Binding a greasy, arginine-rich site on a deazaflavin-dependent oxidoreductase

This site asked a binder to handle two kinds of chemistry side by side: helices lined with hydrocarbon side chains, and neighbouring loops and strands rich in arginine. Burying the former releases ordered water, whereas burying a charge without a partner is costly. The target was a nitroreductase family deazaflavin-dependent oxidoreductase from a Chloroflexota bacterium, and the binder a 92-residue miniprotein. All structures and outcomes here were computed, and none was measured.

Target sequence: MALPTAAYRLIGRLSTSRFDRRLHPLLYRLTGGRGIVGRVLGCEMVLLTTTGRASGKSRSVTLFAFPVDGGSVPGSWAVIGSRGGSKIIPGWYRNLVASPRATVQHRDRSFAARAREVSGEEYEGIFERAAHAYPGYRLYRAESPVHVPIVVLEPVGQSSVP

Starting binder sequence: QSSSSSSDDDDDDDDLVDDDDEEILRERKEFLRILAEQFGFPSSLSELQDLLEAIPYSDDEAEIEKYAAKFLEIFSRAMARYRRRKRRRRQQ

Predicted complex (target, then binder):
Amino acid sequence: MALPTAAYRLIGRLSTSRFDRRLHPLLYRLTGGRGIVGRVLGCEMVLLTTTGRASGKSRSVTLFAFPVDGGSVPGSWAVIGSRGGSKIIPGWYRNLVASPRATVQHRDRSFAARAREVSGEEYEGIFERAAHAYPGYRLYRAESPVHVPIVVLEPVGQSSVP
Amino acid sequence: QSSSSSSDDDDDDDDLVDDDDEEILRERKEFLRILAEQFGFPSSLSELQDLLEAIPYSDDEAEIEKYAAKFLEIFSRAMARYRRRKRRRRQQ
Repeated sequence: MALPTAAYRLIGRLSTSRFDRRLHPLLYRLTGGRGIVGRVLGCEMVLLTTTGRASGKSRSVTLFAFPVDGGSVPGSWAVIGSRGGSKIIPGWYRNLVASPRATVQHRDRSFAARAREVSGEEYEGIFERAAHAYPGYRLYRAESPVHVPIVVLEPVGQSSVP
Repeated sequence: QSSSSSSDDDDDDDDLVDDDDEEILRERKEFLRILAEQFGFPSSLSELQDLLEAIPYSDDEAEIEKYAAKFLEIFSRAMARYRRRKRRRRQQ
């Protein structure tokens, strides 16, 4: 489902609001892991928890997430570091650069993950699939004055011994 | 009692701008208006917008949760009505 361009611009601007960033994880939990926009567009969302690079504390954010096929650890999700085409480099991205470990909640399940930044053909393939699901990314990348990073969150092996 | 140690941690988050509360609320209302037009729920729009105005700016999730749950109840009903109308129109 495509929305009018004005809607994508509003989503982008609202994503920079300090209060919305506290509200979104709550809405994520209350909607069973979908959020408002995810339910409208059918996009998957995750709750990403990173280690604060300055404080050492857990920091959480809700992001659209895209399944990664082939060439990656099964169950991997891609997340995109666009703040609506702004020059803002996401804090979660900077936290992952400093410490590439994270916890990912998808729907009602959580798992530990390791972050891997992608480039080249892998980047473009993921971006194309993401922009197909959420056309706003084409707008944001075209308008962004900085490179828009894509990070793959790969589940880390945990003991699976029954 | 937790006192203040967390107030110094903005470096962990995105580079945030100070919110202009009136502008942010106006943008949220406009986003809802676009959705109401797109998905055909103009009768619920004012109630949803009133709930957005009523949400307290608070760190207390329990305070916010009451308003968020009510918002989601109304929004979900509106989307369900849209989907039913779309199915009926397609069958004609």

The binder's second and fourth helices lay against the target's helices, while its acidic first helix and following loop faced the arginines. Each trial made several swaps in the binder and was compared with the running best.

Trial 1 made L72→V and A80→D, a pair predicted to be beneficial. In the fourth helix, the smaller valine kept target L30 and T31 but gave up target L27 and I36. Binder A80 had made no lasting contact, whereas the aspartate formed a salt bridge with target R39. That charge pair may have outweighed the lost packing. Both swaps were carried forward.

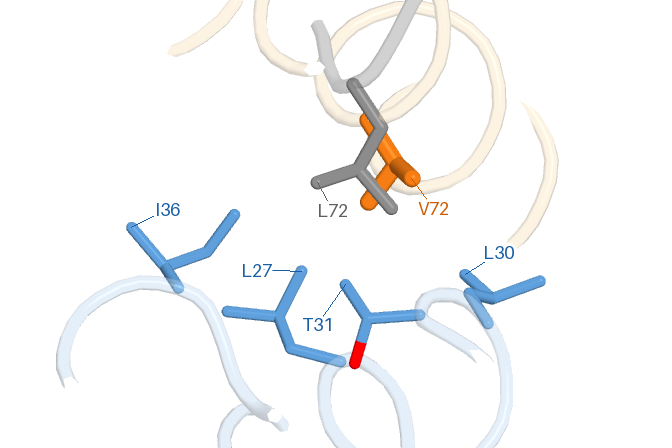
L72→V near target L27, L30, T31 and I36, with the old side chain gray, the new one orange and target residues blue. Each close-up shows one of several predicted models, with close polar atoms joined by dashes; the text counts only contacts that most of the models share.

Trial 2 combined D11→A, R28→E, P56→T and R83→N, and was predicted to be deleterious. Binder R28, in the second helix, had paired with target D20, so glutamate replaced attraction with repulsion. Binder A11 also lost a backbone hydrogen bond to target R53. These losses plausibly outweighed the packing of binder T56 on target F19, and the swaps were discarded.

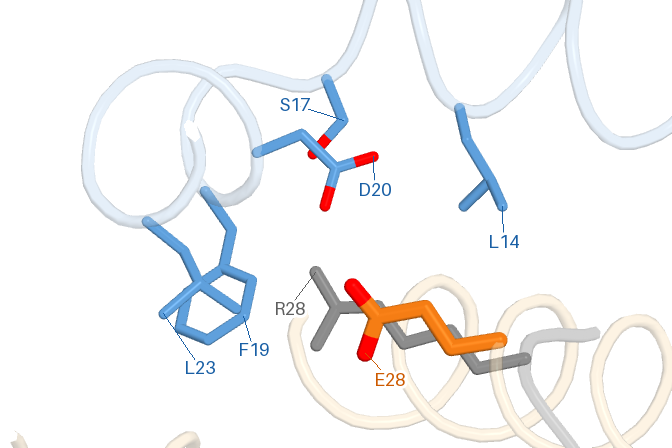
R28→E beside target L14, F19 and D20.

In trial 3, V17→L, E23→V, R28→N and K86→P were together predicted to be neutral. Binder V23 lost the salt bridge to target R13, while binder L17 added packing on target T16 and I88. Binder N28 left target F19 but reached D20 through a hydrogen bond, suggesting that an uncharged donor could serve there. The running best stayed unchanged.

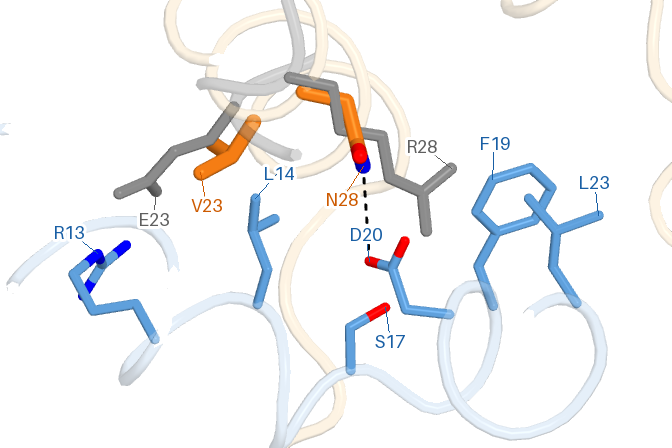
R28→N and E23→V with target R13, L14, F19 and D20.

Trial 4 paired I64→L with F75→H, and the prediction was deleterious. Both swaps thinned the fourth helix's hydrophobic contacts: binder L64 held target F19 but lost L26, and the smaller, more polar H75 held target I36 but lost V40. The bridge from binder D80 to target R39 also disappeared. Neither swap was kept.

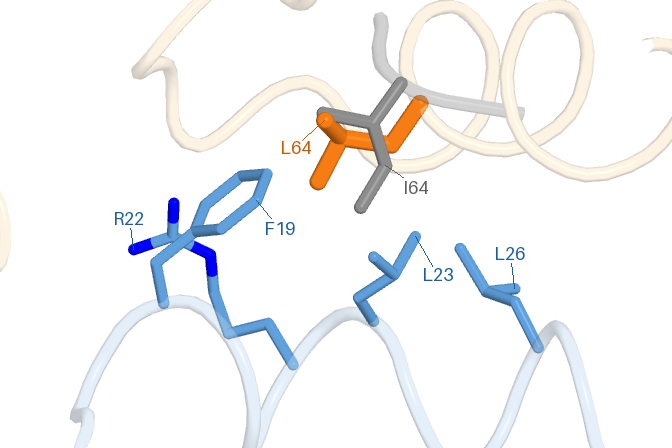
I64→L facing target F19, L23 and L26.

Trial 5 introduced I64→E, A69→L, F75→Q and K86→R, which were predicted to be strongly deleterious. No reliable bound arrangement emerged, so the new contacts were unknown. Binder I64 and F75 had covered target F19, L26, I36 and V40, and polar replacements would probably be costly to bury there. The set was dropped.

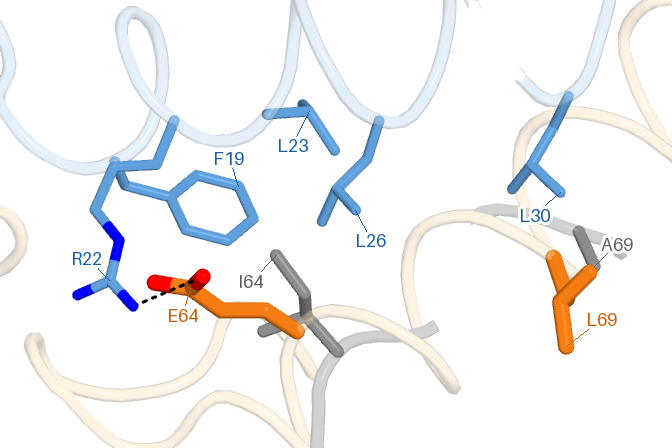
I64→E and A69→L near target F19, L26 and L30.

For trial 6, V17→I, D19→Y, E27→L and F31→L, the predicted effect was beneficial. Binder I17 kept its backbone hydrogen bonds to target T16 and R18 and added packing on T16. Where binder D19 had only grazed the target, tyrosine hydrogen-bonded to target T16 and the R13 backbone and rested on S17. Binder L27 exchanged a salt bridge with target R13 for packing on L14, while binder L31 retained target A7, L10 and I11 but released L14 and V37. The leucines seemed well suited to this aliphatic face, though no swap could be credited alone. All four entered the running best.

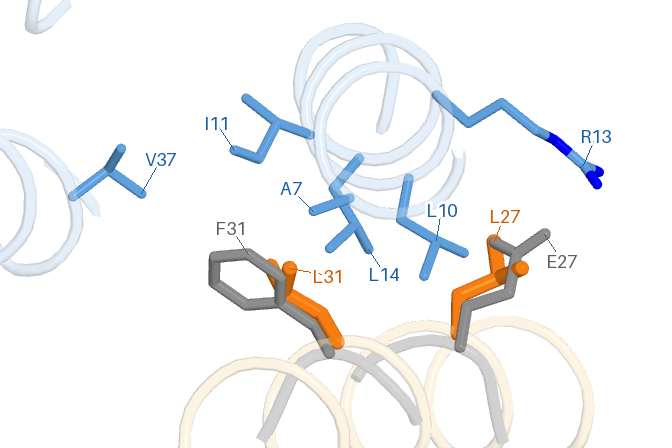
F31→L and E27→L against target A7, L10, I11, R13 and L14.

Trial 7 made D9→L and I55→M, with a neutral predicted result. The first helix lost the salt bridges from binder D9 to target K57 and R59, while binder M55, in the third helix, reached target L23 as well as F19. Either the changes offset each other or both mattered little. Neither was adopted.

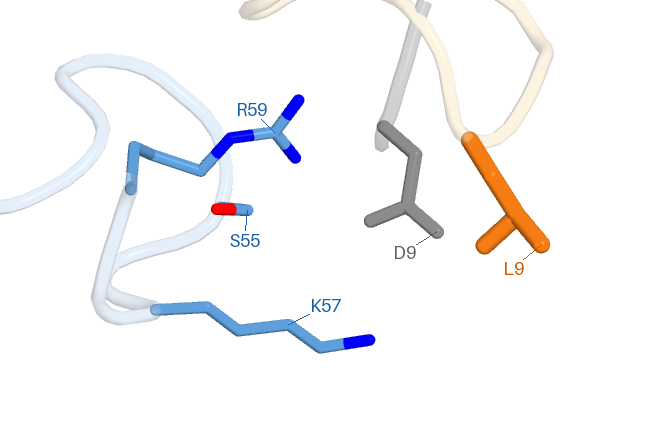
D9→L near target S55, K57 and R59.

Trial 8 brought D15→G, E23→M, R28→K and Y57→L, and was predicted to be neutral. Binder positions 15, 23 and 28 lost their salt bridges to target R83, R13 and D20, respectively, and binder L57 no longer touched target F19. Small gains elsewhere did not clearly explain this tolerance. The running best stood.

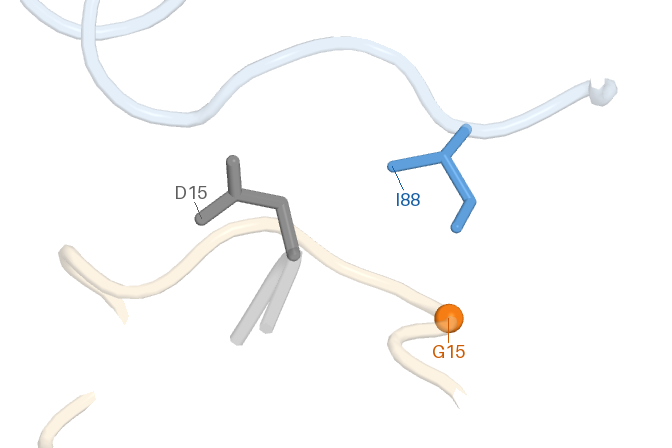
D15→G near target I88, with the old binder laid onto the new pose.

The swaps of trial 9, D14→E and Y57→E, were predicted to be neutral. In the acidic loop, binder E14 preserved the salt bridges to target R53 and R94, and binder E57 still lay against target F19. Both positions thus kept their partners, consistent with the unchanged outcome. They were not retained.

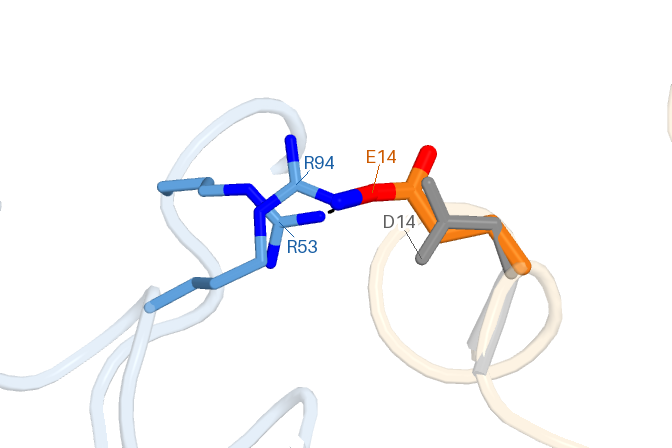
D14→E with target R53 and R94.

Trial 10 tested D12→E and D59→G, a combination predicted to be neutral. Binder D12 had hydrogen-bonded along the target loop from R53 to S55, but the longer glutamate held only R59. Binder G59 traded a salt bridge with target R22 for a backbone hydrogen bond. A new bridge from binder D11 to target R59 may have compensated. The running best was unchanged.

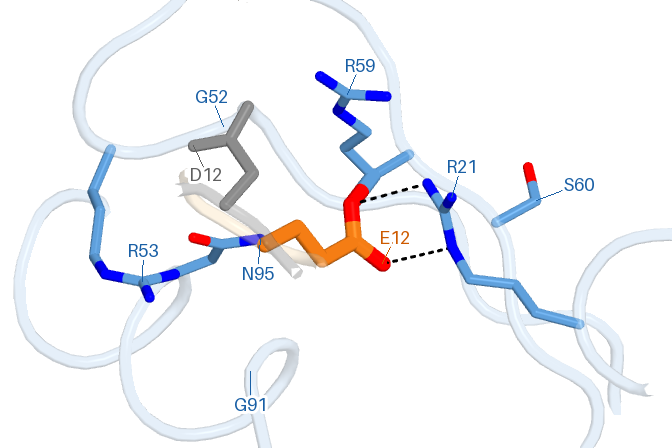
D12→E among target G52, R53 and R59.

In trial 11, R28→M and I34→Y were predicted to be strongly deleterious. Binder M28 still packed on target L14 and F19 but offered D20 no polar partner. Binder Y34 kept target P4, A6 and A7 and added L10, although its bulk may have disturbed the fit between the helices. The contacts did not account for so large a drop. Both were rejected.

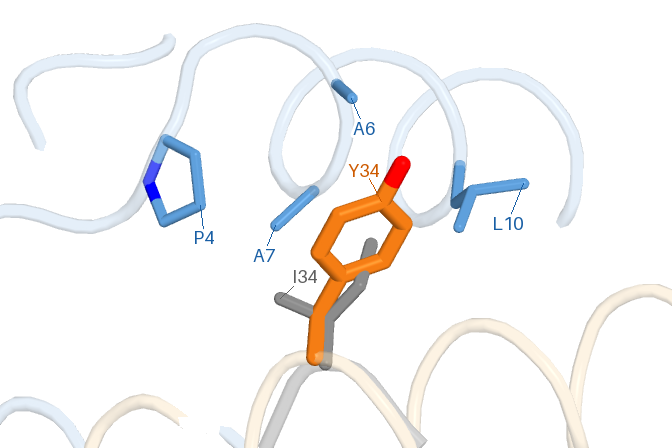
I34→Y against target P4, A6, A7 and L10.

Trial 12 combined Y19→F, R26→Y, E30→G and L35→H, for a strongly deleterious prediction. The complex could not be modelled with confidence. Phenylalanine lacked the hydroxyl available to binder Y19, glycine could loosen the second helix opposite target L10, and histidine brought polarity where binder L35 had met target L3 and V40. Any of these might have contributed, and none was kept.

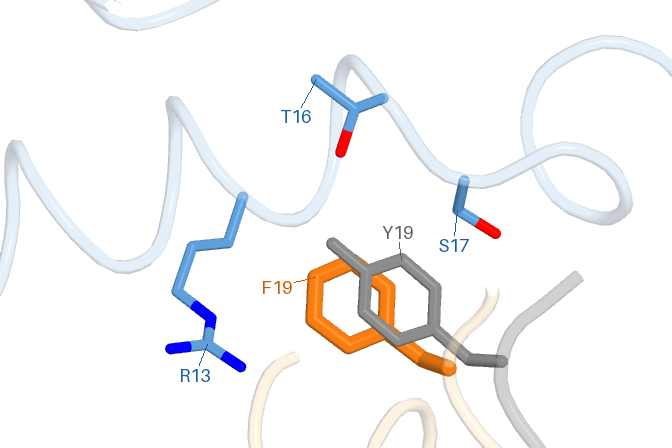
Y19→F near target R13, T16 and S17.

Trial 13 made D9→Y, Y19→E, R28→V and F75→R, predicted together to be strongly deleterious. No dependable pose was obtained. The swaps removed the binder's Y19 ring and its side-chain partner for target D20, and put a charge where F75 had covered target I36 and V40. That last mismatch was a plausible cause, though not an isolated one. The set was discarded.

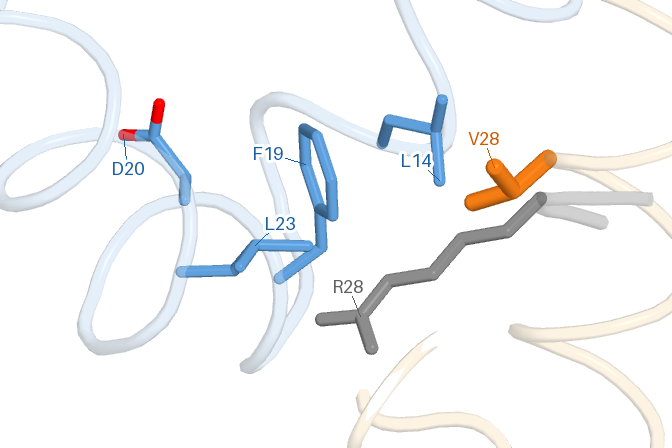
R28→V beside target L14, F19 and D20.

Trial 14, S5→E with R28→H, was predicted to be beneficial. Binder position 5 had no persistent target contact before or after, making the histidine the likelier cause. It left target F19, stayed on L14 and replaced the salt bridge to D20 with a hydrogen bond. Asparagine had made similar contacts in a neutral trial, so that bond alone did not explain the gain. Both swaps were carried forward.

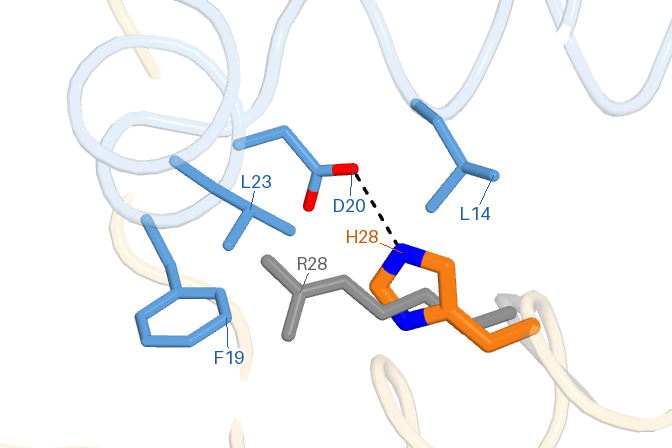
R28→H beside target L14, F19 and D20.

In trial 15, D11→N and L31→R were predicted to be strongly deleterious. Binder N11 lost the salt bridge to target R59 and most of its hold on the nearby loop. Binder R31 left target A7 and lay among L10, I11 and L14, which offered nothing to balance its charge and probably made burial expensive. Neither swap survived.

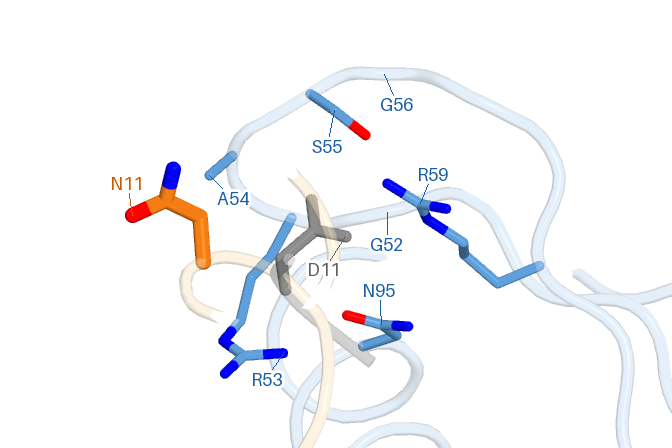
D11→N near target G52, R53, A54, S55 and R59.

Trial 16 introduced D13→E, I17→K, H28→M and I64→L, and the predicted effect was deleterious. Binder E13 and K17 preserved the earlier contacts, and binder L64 added target L23 and L26. Binder M28 gained target F19 but lost the hydrogen bond to D20, suggesting that extra packing could not replace a polar group there. The running best remained.

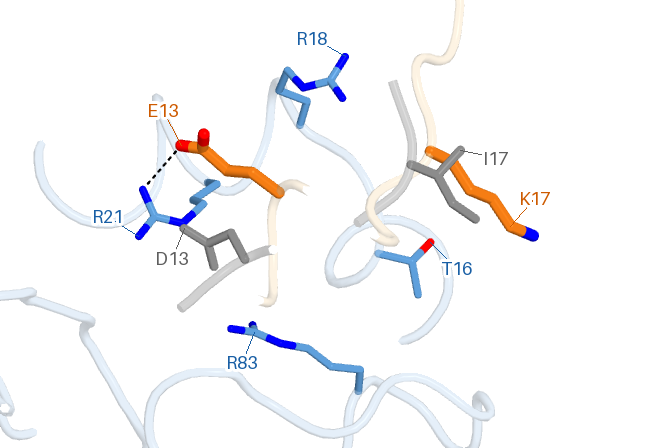
D13→E and I17→K with target T16, R18, R21 and R83.

Trial 17 made D13→W, L31→F, S58→Y and V72→F, and was predicted to be strongly deleterious. Binder W13 lost the salt bridge to target R21, and binder Y58 the backbone hydrogen bond to target R22. Binder F31 traded target A7 for V37, while binder F72 left target L30 for I36 and R39. The added rings may collectively have displaced the helices. All were dropped.

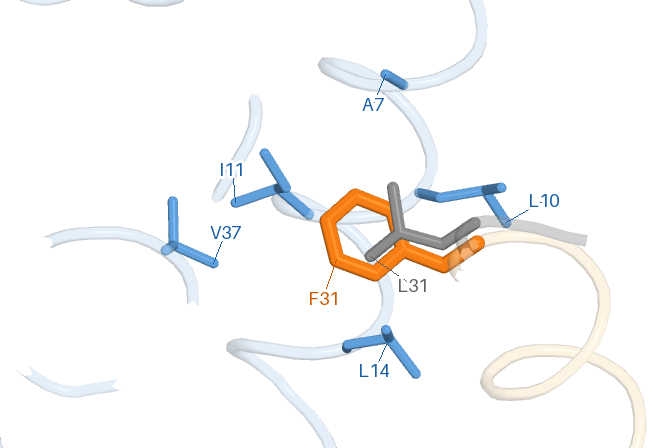
L31→F among target A7, L10, I11 and V37.

In trial 18, D8→E, D14→P, P56→V and R83→F were predicted to be beneficial. Binder position 8 remained without a lasting contact, and binder P14 surrendered the salt bridges to target R53 and R94. Binder V56 packed on target F19, which proline had only brushed. Binder F83 gave up a hydrogen bond to the target R39 backbone but removed a positive charge beside that arginine, and binder M79 now packed on it. Better packing and less repulsion may have outweighed the lost bonds. All four were kept.

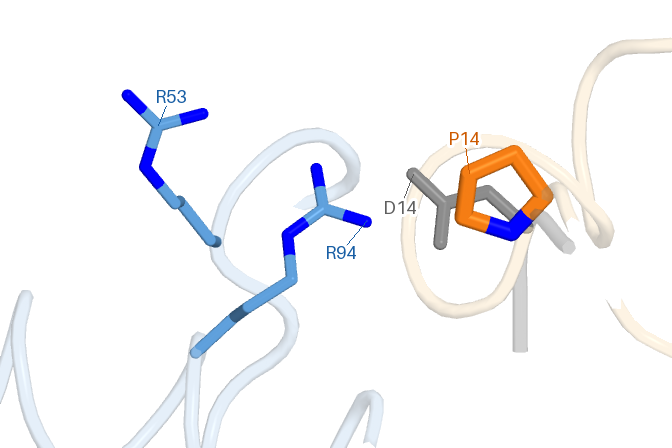
D14→P near target R53 and R94.

That design was the overall best, with predicted binding far better than the start's and a confidently modelled interface.

Final binder sequence: QSSSESSEDDDDDPDLIDYDDEEILRLHKELLRILAEQFGFPSSLSELQDLLEAIVYSDDEAEIEKYAAKFVEIFSRAMDRYFRRKRRRRQQ

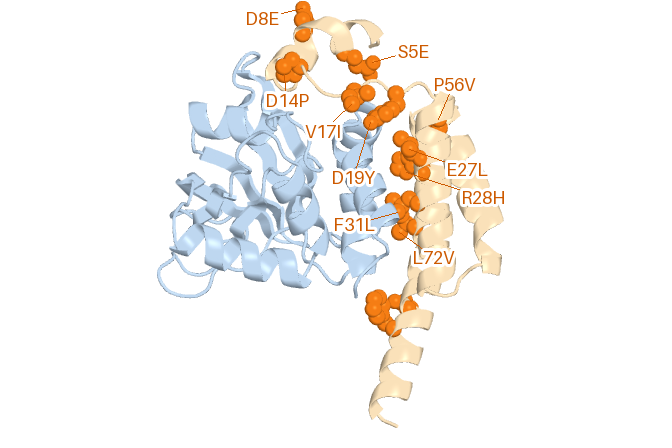
The final complex, with the target pale blue, the binder pale orange and side chains that differ from the start as orange spheres.

The predictions favored a hydrophobic core of moderately sized side chains: binder L27, L31, I34 and L35 along the target's first helix, V56 on target F19, V72 on target L30 and T31, and F75 on target I36 and V40. Around it they favored binder Y19 hydrogen-bonded to target T16, backbone pairing at position 17, an acid at 80 for target R39, and a hydrogen-bond donor at 28, preferably histidine, for target D20. Acids in the first helix and loop complemented the target's arginines, although several of those salt bridges appeared dispensable.

The predictions disfavored sets that placed charged or polar groups at binder positions 31, 35 or 75, replaced I64, put an acidic or purely hydrophobic residue at 28, or added rings at 31, 34 or 72. Because swaps always came in groups, these preferences remained inferences about individual positions.